# Substitutions in a nanobody against a DUF309 protein

The target is a DUF309 domain-containing protein from Verrucomicrobiota.

Target sequence: MSKKDHKVAALMEGIEAGEHDPHLVGYLRCFNSQKFYEAHDVLEALWLKDRTGPDGDFFKGMIQFAGAFVHLQKSRNRPAKVLFLRCTTYLSKYPSKFYALDVAGIIKLAKYNASFLEEFEGEGEMLLKNIPELNLNENYTAHKLAD

Starting nanobody, numbered sequentially along its chain: QVQLVESGGGLVQPGGSLRLSCAASGFTLDDDNLFFIGWFRQAPGQGLEAVAAILPFIDELYYADSVKGRFTISRDNSKNTLYLQMNSLRAEDTAVYYCAALLNDPSDPSTYNRYWGQGTLVTVSS

This is the structural model for those sequences.
Amino acid sequence: MSKKDHKVAALMEGIEAGEHDPHLVGYLRCFNSQKFYEAHDVLEALWLKDRTGPDGDFFKGMIQFAGAFVHLQKSRNRPAKVLFLRCTTYLSKYPSKFYALDVAGIIKLAKYNASFLEEFEGEGEMLLKNIPELNLNENYTAHKLAD
Amino acid sequence: QVQLVESGGGLVQPGGSLRLSCAASGFTLDDDNLFFIGWFRQAPGQGLEAVAAILPFIDELYYADSVKGRFTISRDNSKNTLYLQMNSLRAEDTAVYYCAALLNDPSDPSTYNRYWGQGTLVTVSS
């Protein structure tokens, strides 16, 4: 196992995913703790195993979404804006509720952040305040990876 | 149709006060798709400057450094109207003031729409 594989396994320790993919739950746990680089790495591990499958672009979009916040944490506002807009093109290929997530809401947040960075250049730090949590909603039908 | 109509501009002496109003129609100021609503200004020969804005998604207010402590942005959702209270006015506050709103388009993942009012002139002069 690579050094990155050990890091991802440690980040996922203690996850009780139920019917959901453990990497997705791990992504959300890291994201909601503002560990965006870790969220990116956790879901990338899943994506690399299934990048050409029907859900590959969904994972790519979610990885870019976390990556945009990494750029914000580093005061890289222009790259963050680009990733916020780019992730919406991938995520929009999927239903508004997908993998028990509010994908339409994620797209809306990404568009908001991109528009803010366009209109208030240099104020990207404000977007790190009050970031909404991403939570699985058990009332949504869960989607599973195709075999 | 989305419409923004400013009023309350005029001539005022330095140190004076004005209150600008922006009546919104075609959306409500508590709309979940309202990304921001605020005031921009343009002095003669200058570019647009963001003055103050309400940022609902991050539950914050924005003020340009040049107006902090002097200007107050507010809204009255029952009248669907945005306000800018401008106190301690200075000559450099002379500009056309525009109300602007940015609205999400939920039907298009790549698009949000910007709307502008016609502007109202504020002149601060002896």

All structures and binding outcomes here are computed predictions, and none comes from an experiment.

## CDR3 and CDR2 along the target helix

In the binder's CDR3, Asn104 hydrogen-bonds to target Lys111 and Pro109 rests on target Ser92. Is Asn104Trp with Pro109Asp predicted to strengthen or weaken binding?

Result: Predicted to weaken it greatly, so the starting design stays as the parent. No reliable complex emerges. Losing a small polar contact or loosening the proline's turn could each be responsible.

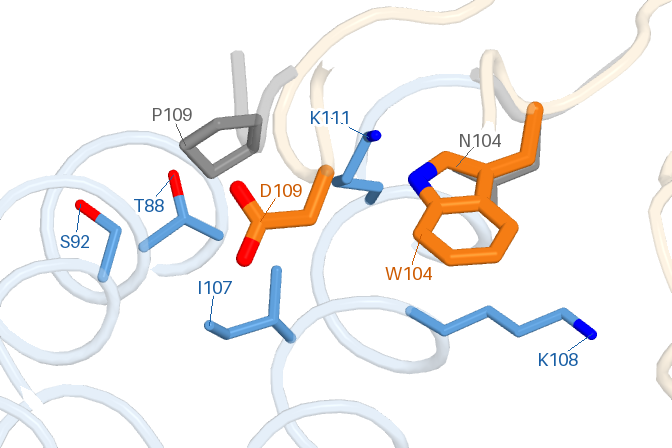
Asn104Trp and Pro109Asp overlaid on the parent's pose near target Ser92 and Lys111, with old side chains gray, new ones orange and target residues blue. Only one of the repeated predictions is pictured each time, with dashes for its possible hydrogen bonds; only those that persist from model to model count as bonds in the text.

Binder Phe57, in CDR2, lies against target Lys108 and Tyr112. Does Phe57Glu make a better, worse or equivalent predicted binder?

Result: A far worse predicted binder, with no dependable placement on the target. The lysine's hydrocarbon stem and the tyrosine ring probably need a nonpolar partner, even though the lysine's charged tip might seem to invite glutamate.

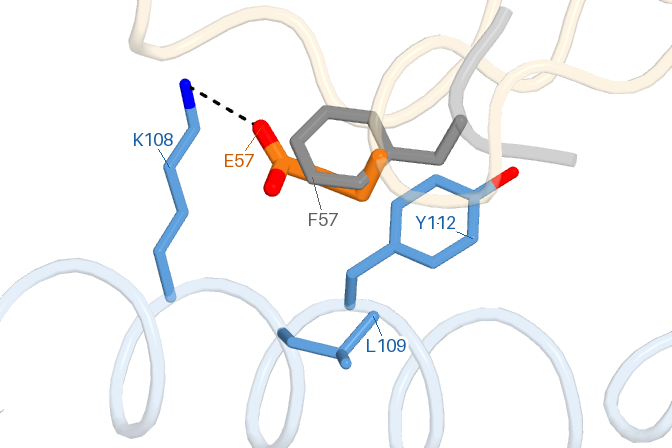
Phe57Glu beside target Lys108, Leu109 and Tyr112.

Binder Ser110, in CDR3, only grazes target Lys111. Could you tell me whether Ser110Thr improves the predicted affinity?

Result: No, predicted affinity is about steady, and the parent is kept. Threonine brushes target Thr88, Thr89 and Lys111, so its extra methyl group probably buries too little surface to matter.

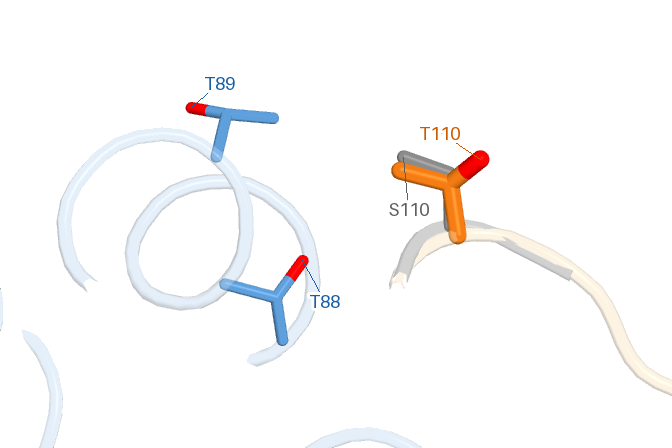
Ser110Thr near target Thr88 and Thr89.

Binder Phe57 contacts target Lys108 and Tyr112, while Asp108 in CDR3 has a backbone hydrogen bond with target Lys111. Is Phe57Asp with Asp108Tyr expected to strengthen or weaken binding?

Result: Expected to weaken it sharply, leaving the bound arrangement uncertain. Aspartate likely shares glutamate's difficulty at position 57, although the bulky new tyrosine may also contribute.

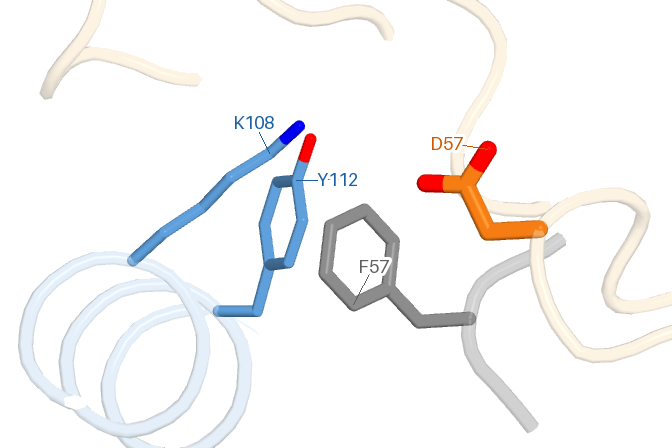
Phe57Asp beside target Lys108 and Tyr112.

## CDR2 and its neighbors

Near Phe57 and its contacts with target Lys108 and Tyr112, binder Glu60 forms a salt bridge with target Lys129. How does Phe57Pro with Glu60Phe rate in the predictions: better, worse or equivalent?

Result: A much worse predicted binder, whose contacts cannot be assigned. Proline offers less packing surface and restricts the backbone, while phenylalanine cannot pair with a charge. Either could explain the drop.

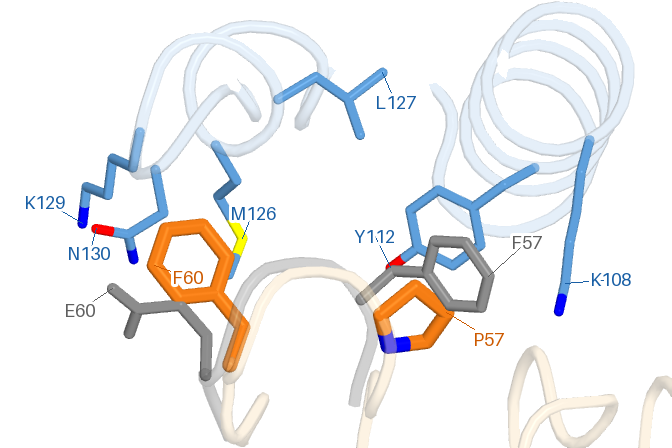
Phe57Pro and Glu60Phe overlaid on the parent's pose near target Lys108, Tyr112 and Lys129.

Binder Leu55, in CDR2, sits against target Phe116 and Phe120, and binder Phe57 against target Lys108 and Tyr112. Does Leu55Gly with Phe57Tyr improve the computed affinity?

Result: No, computed affinity drops steeply, and no clear binding mode remains. Glycine probably leaves a gap beside the target's aromatic rings, and the tyrosine hydroxyl may be awkward to bury.

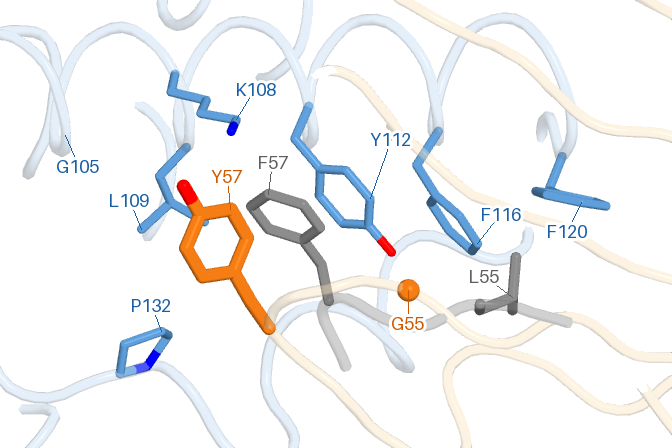
Leu55Gly and Phe57Tyr among target Lys108, Tyr112, Phe116 and Phe120.

Binder Asn33, in CDR1, hydrogen-bonds to target Lys108, and Asp59 in CDR2 skims target Asn130. Is Asn33Ser with Asp59Ile predicted to strengthen or weaken binding?

Result: Predicted to weaken it severely, with no trustworthy complex. These modest contacts do not readily explain so large a loss, and a change in loop shape is one possibility.

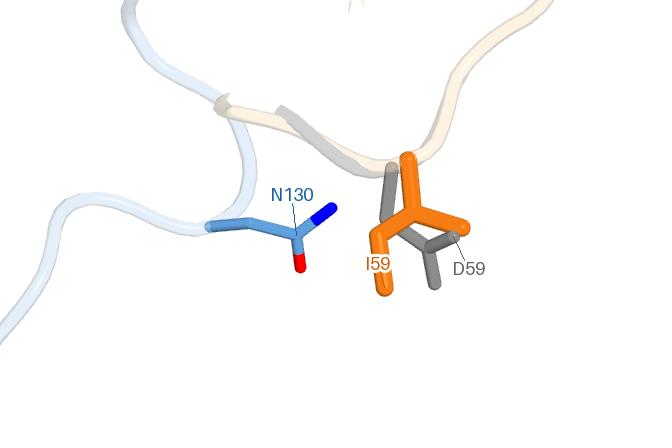
Asp59Ile overlaid on the parent's pose beside target Asn130.

Phe57Met replaces the binder's ring against target Lys108 and Tyr112 with a flexible, sulfur-containing chain. Is the modelled binder better, worse or equivalent?

Result: A better modelled binder, which becomes the parent. Met57 keeps those contacts and also reaches target Leu109. Elsewhere, binder Ile58 now meets target Tyr112, and binder Asn33 loses its hydrogen bond to target Lys108. Methionine probably preserves the nonpolar character while following the surface more closely than a rigid ring can.

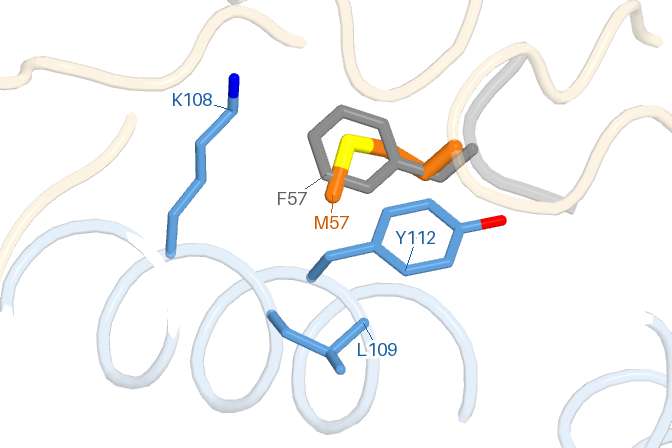
Phe57Met beside target Lys108, Leu109 and Tyr112.

In this parent's CDR2, Ile58 touches target Tyr112 and Met126 and has a backbone hydrogen bond with target Asn130, while binder Glu60 leans on target Lys129. Would Ile58Leu with Glu60Tyr improve the predicted affinity?

Result: No, predicted affinity falls a long way, and the variant cannot be placed with certainty. As with Glu60Phe, an aromatic ring may be a poor substitute for an acid beside lysine, but neither substitution is tested alone.

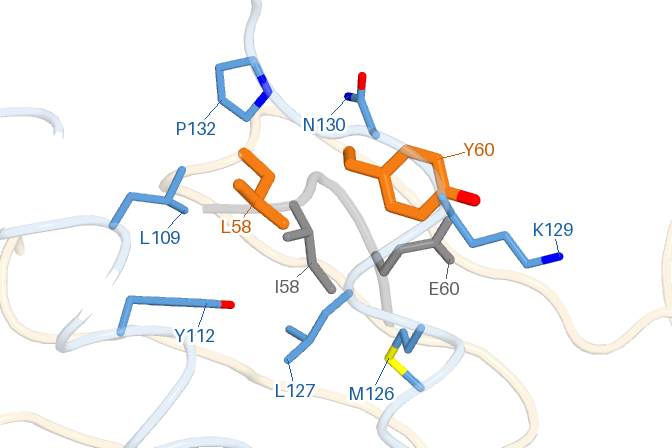
Ile58Leu and Glu60Tyr near target Tyr112, Met126, Lys129 and Asn130.

## Around target Glu119 and Phe120

Binder Phe36, in CDR1, contacts target Glu119 and Phe120, and binder Met57 covers target Lys108, Leu109 and Tyr112. Is Phe36His with Met57Asn predicted to be better, worse or equivalent?

Result: A far worse predicted binder, lacking a well-defined interface. Both substitutions put polar groups where nonpolar ones were packed, which probably makes it costlier to shed water on binding.

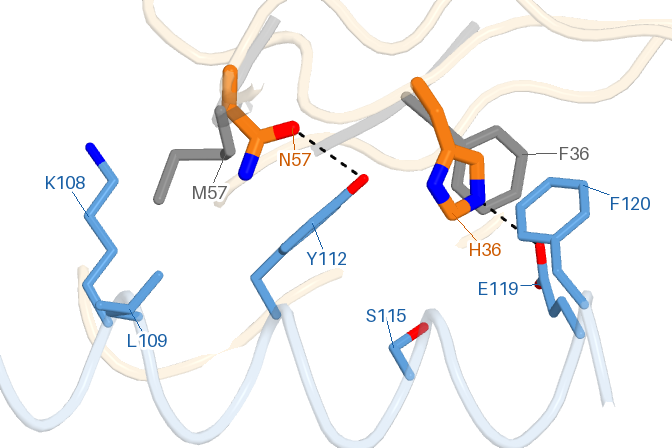
Phe36His and Met57Asn with target Lys108, Leu109, Tyr112, Glu119 and Phe120.

Binder Tyr62, in CDR2, rests on target Phe120 and Glu123, and binder Asn104 hydrogen-bonds to target Lys111. Is Tyr62Arg with Asn104Arg expected to strengthen or weaken binding?

Result: Expected to weaken it greatly, and the new contacts are unresolved. Arginine at 62 might pair with the glutamate but gives up aromatic packing, while arginine at 104 may be repelled by the lysine.

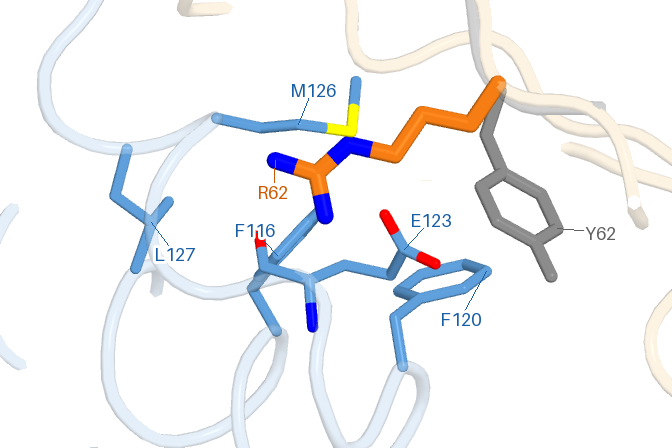
Tyr62Arg overlaid on the parent's pose near target Phe120, Glu123 and Met126.

In the binder's CDR3, Asn104 bonds to target Lys111 and Arg114 makes a salt bridge with target Glu119. Can you say whether Asn104Pro with Arg114Ser improves the computed affinity?

Result: No, computed affinity drops heavily, without a credible bound structure. Neither new side chain can reproduce the old interaction, and proline may also distort the loop.

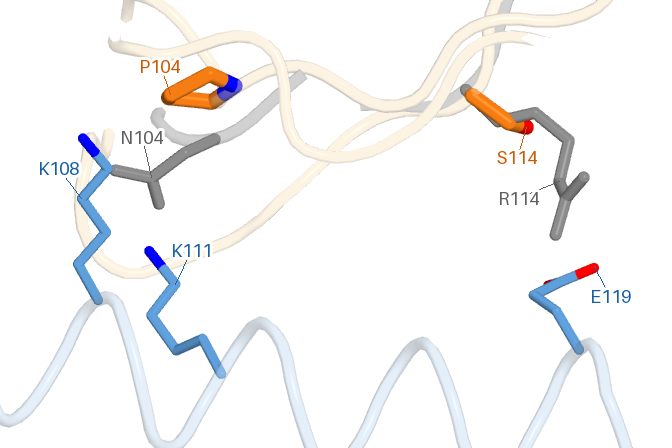
Asn104Pro and Arg114Ser overlaid on the parent's pose near target Lys108, Lys111 and Glu119.

Binder Leu55 meets target Phe116 and Phe120, and binder Tyr62 meets target Phe120 and Glu123. Is Leu55Ile with Tyr62Val predicted to strengthen or weaken binding?

Result: Predicted to weaken it sharply, with no settled position on the target. Both replacements are hydrophobic, so shape and reach probably matter here: isoleucine branches closer to the backbone than leucine, and valine is much shorter than tyrosine.

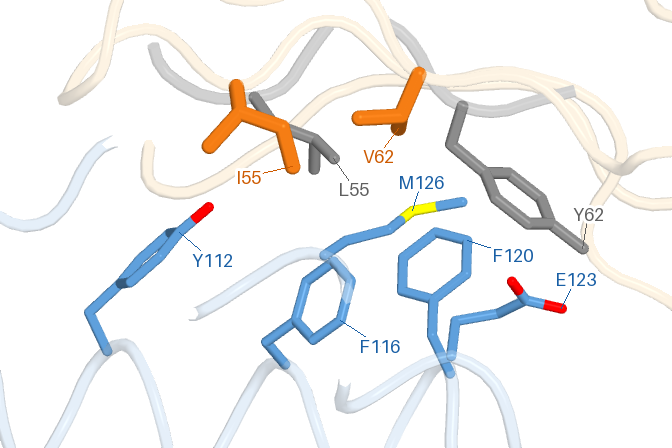
Leu55Ile and Tyr62Val near target Phe116, Phe120 and Glu123.

Binder Phe35, in CDR1, lies across target Lys108, Lys111 and Tyr112, while binder Leu55 touches target Phe116 and Phe120. Does Phe35Arg with Leu55Ile give a better, worse or equivalent modelled binder?

Result: A much worse modelled binder, of uncertain geometry. Arginine between the target's lysines is a plausible cause. Leu55Ile also appears in the previous variant, however, and may share the blame.

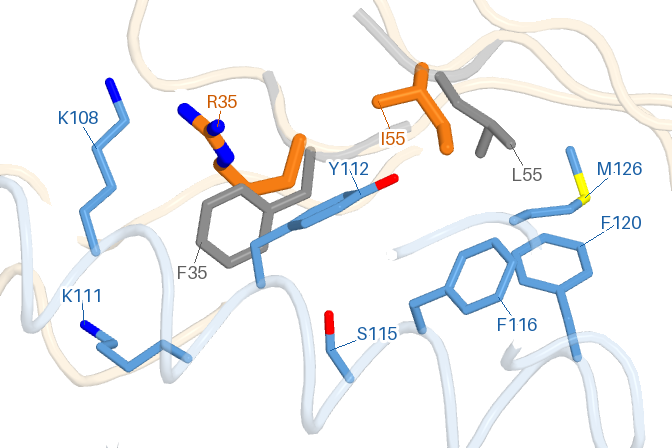
Phe35Arg and Leu55Ile overlaid on the parent's pose near target Lys108, Lys111, Phe116 and Phe120.

## Around target Ser115

The binder's own Tyr112, in CDR3, sits against target Ser115. Does Tyr112Trp improve the predicted affinity?

Result: No, predicted affinity drops steeply, and the Phe57Met design remains the parent. No reliable complex is available to explain why, though the larger ring may not fit this parent's interface.

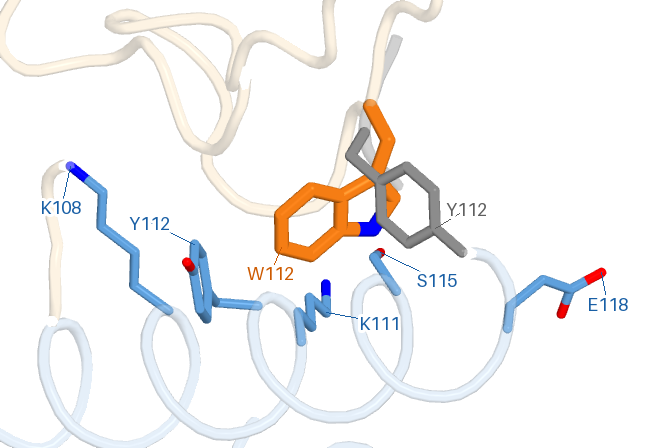
Binder Tyr112Trp near target Lys111, Ser115 and Glu118.

Binder Phe36 contacts target Glu119 and Phe120, and Leu102 in CDR3 only just reaches target Ser115. Is Phe36Ile with Leu102Val predicted to strengthen or weaken binding?

Result: Predicted to strengthen it, and both substitutions pass into the parent. Ile36 retains the old contacts, and Val102 lies against target Glu119. Binder Tyr112 gains contact with target Ala114, and binder Arg114 gains a salt bridge to target Glu118. Smaller nonpolar side chains may let the loops settle closer to the helix, but neither substitution can be credited separately.

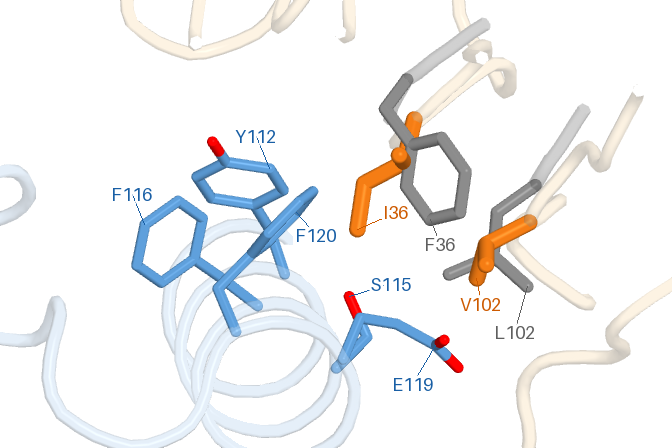
Phe36Ile and Leu102Val near target Ser115, Glu119 and Phe120.

Binder Ile58 touches target Tyr112 and has a backbone hydrogen bond with target Asn130. Binder Tyr112 now rests on target Ala114 and Ser115 and hydrogen-bonds to target Glu118. Is Ile58Gly with Tyr112Trp predicted to be better, worse or equivalent?

Result: A better predicted binder, and both substitutions are kept. Gly58 gives up the side-chain packing but preserves the backbone bond. Trp112 loses the bond to target Glu118, stays on Ala114 and Ser115, and reaches target Leu85. Since Tyr112Trp alone fares badly in the earlier parent, its fit probably depends on Gly58, on the smaller residues at 36 and 102, or on both.

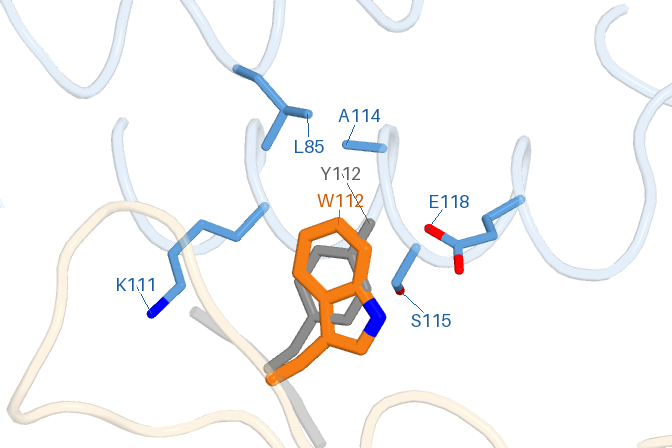
Binder Tyr112Trp near target Leu85, Ala114, Ser115 and Glu118.

## The whole interface

The best design carries Phe36Ile, Phe57Met, Ile58Gly, Leu102Val and Tyr112Trp. It is predicted to bind far better than the start, and its interface is modelled with confidence.

Final sequence: QVQLVESGGGLVQPGGSLRLSCAASGFTLDDDNLFIIGWFRQAPGQGLEAVAAILPMGDELYYADSVKGRFTISRDNSKNTLYLQMNSLRAEDTAVYYCAAVLNDPSDPSTWNRYWGQGTLVTVSS

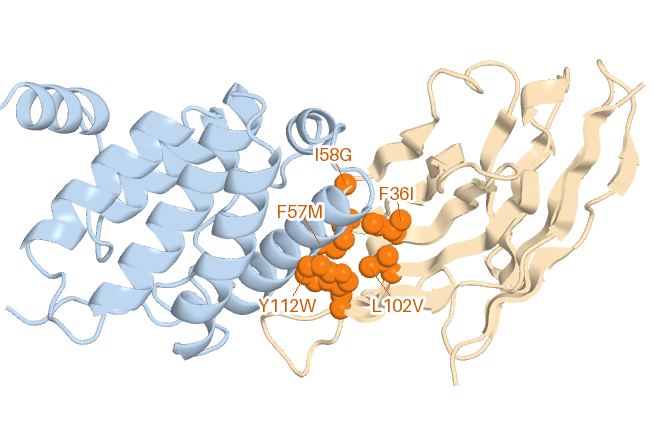
The final complex, with the target pale blue, the binder pale orange and side chains that differ from the start as orange spheres.

The predictions favor a binder that covers the target's helical face with well-fitted, largely nonpolar side chains. Around target Lys108, Leu109 and Tyr112, that means Phe35 and a flexible hydrophobic residue at 57, where methionine outperforms phenylalanine. Around target Phe116, Glu119 and Phe120, it means compact Ile36 and Val102 alongside framework Ala50, Leu55 and aromatic Tyr62. Binder Trp112 extends the packing to target Leu85, but is favored only in company with the other substitutions.

Polar contacts complete the modelled interface. Target Lys111 is held by binder Asn104 and by backbone hydrogen bonds involving Asp105, Asp108 and Thr111, which argues for preserving the shape of CDR3. Binder Arg114 pairs with target Glu119, and binder Gly58 and Glu60 bond to target Asn130. Binder position 110 accepts serine or threonine.

The clearest thing to avoid is an acid at binder position 57. Less directly, the paired substitutions argue against positive charge near target Lys108 and Lys111, polar replacements in the packed patches, shortening binder Leu55 or Tyr62, and giving up the polar side chains at binder positions 60, 104 and 114.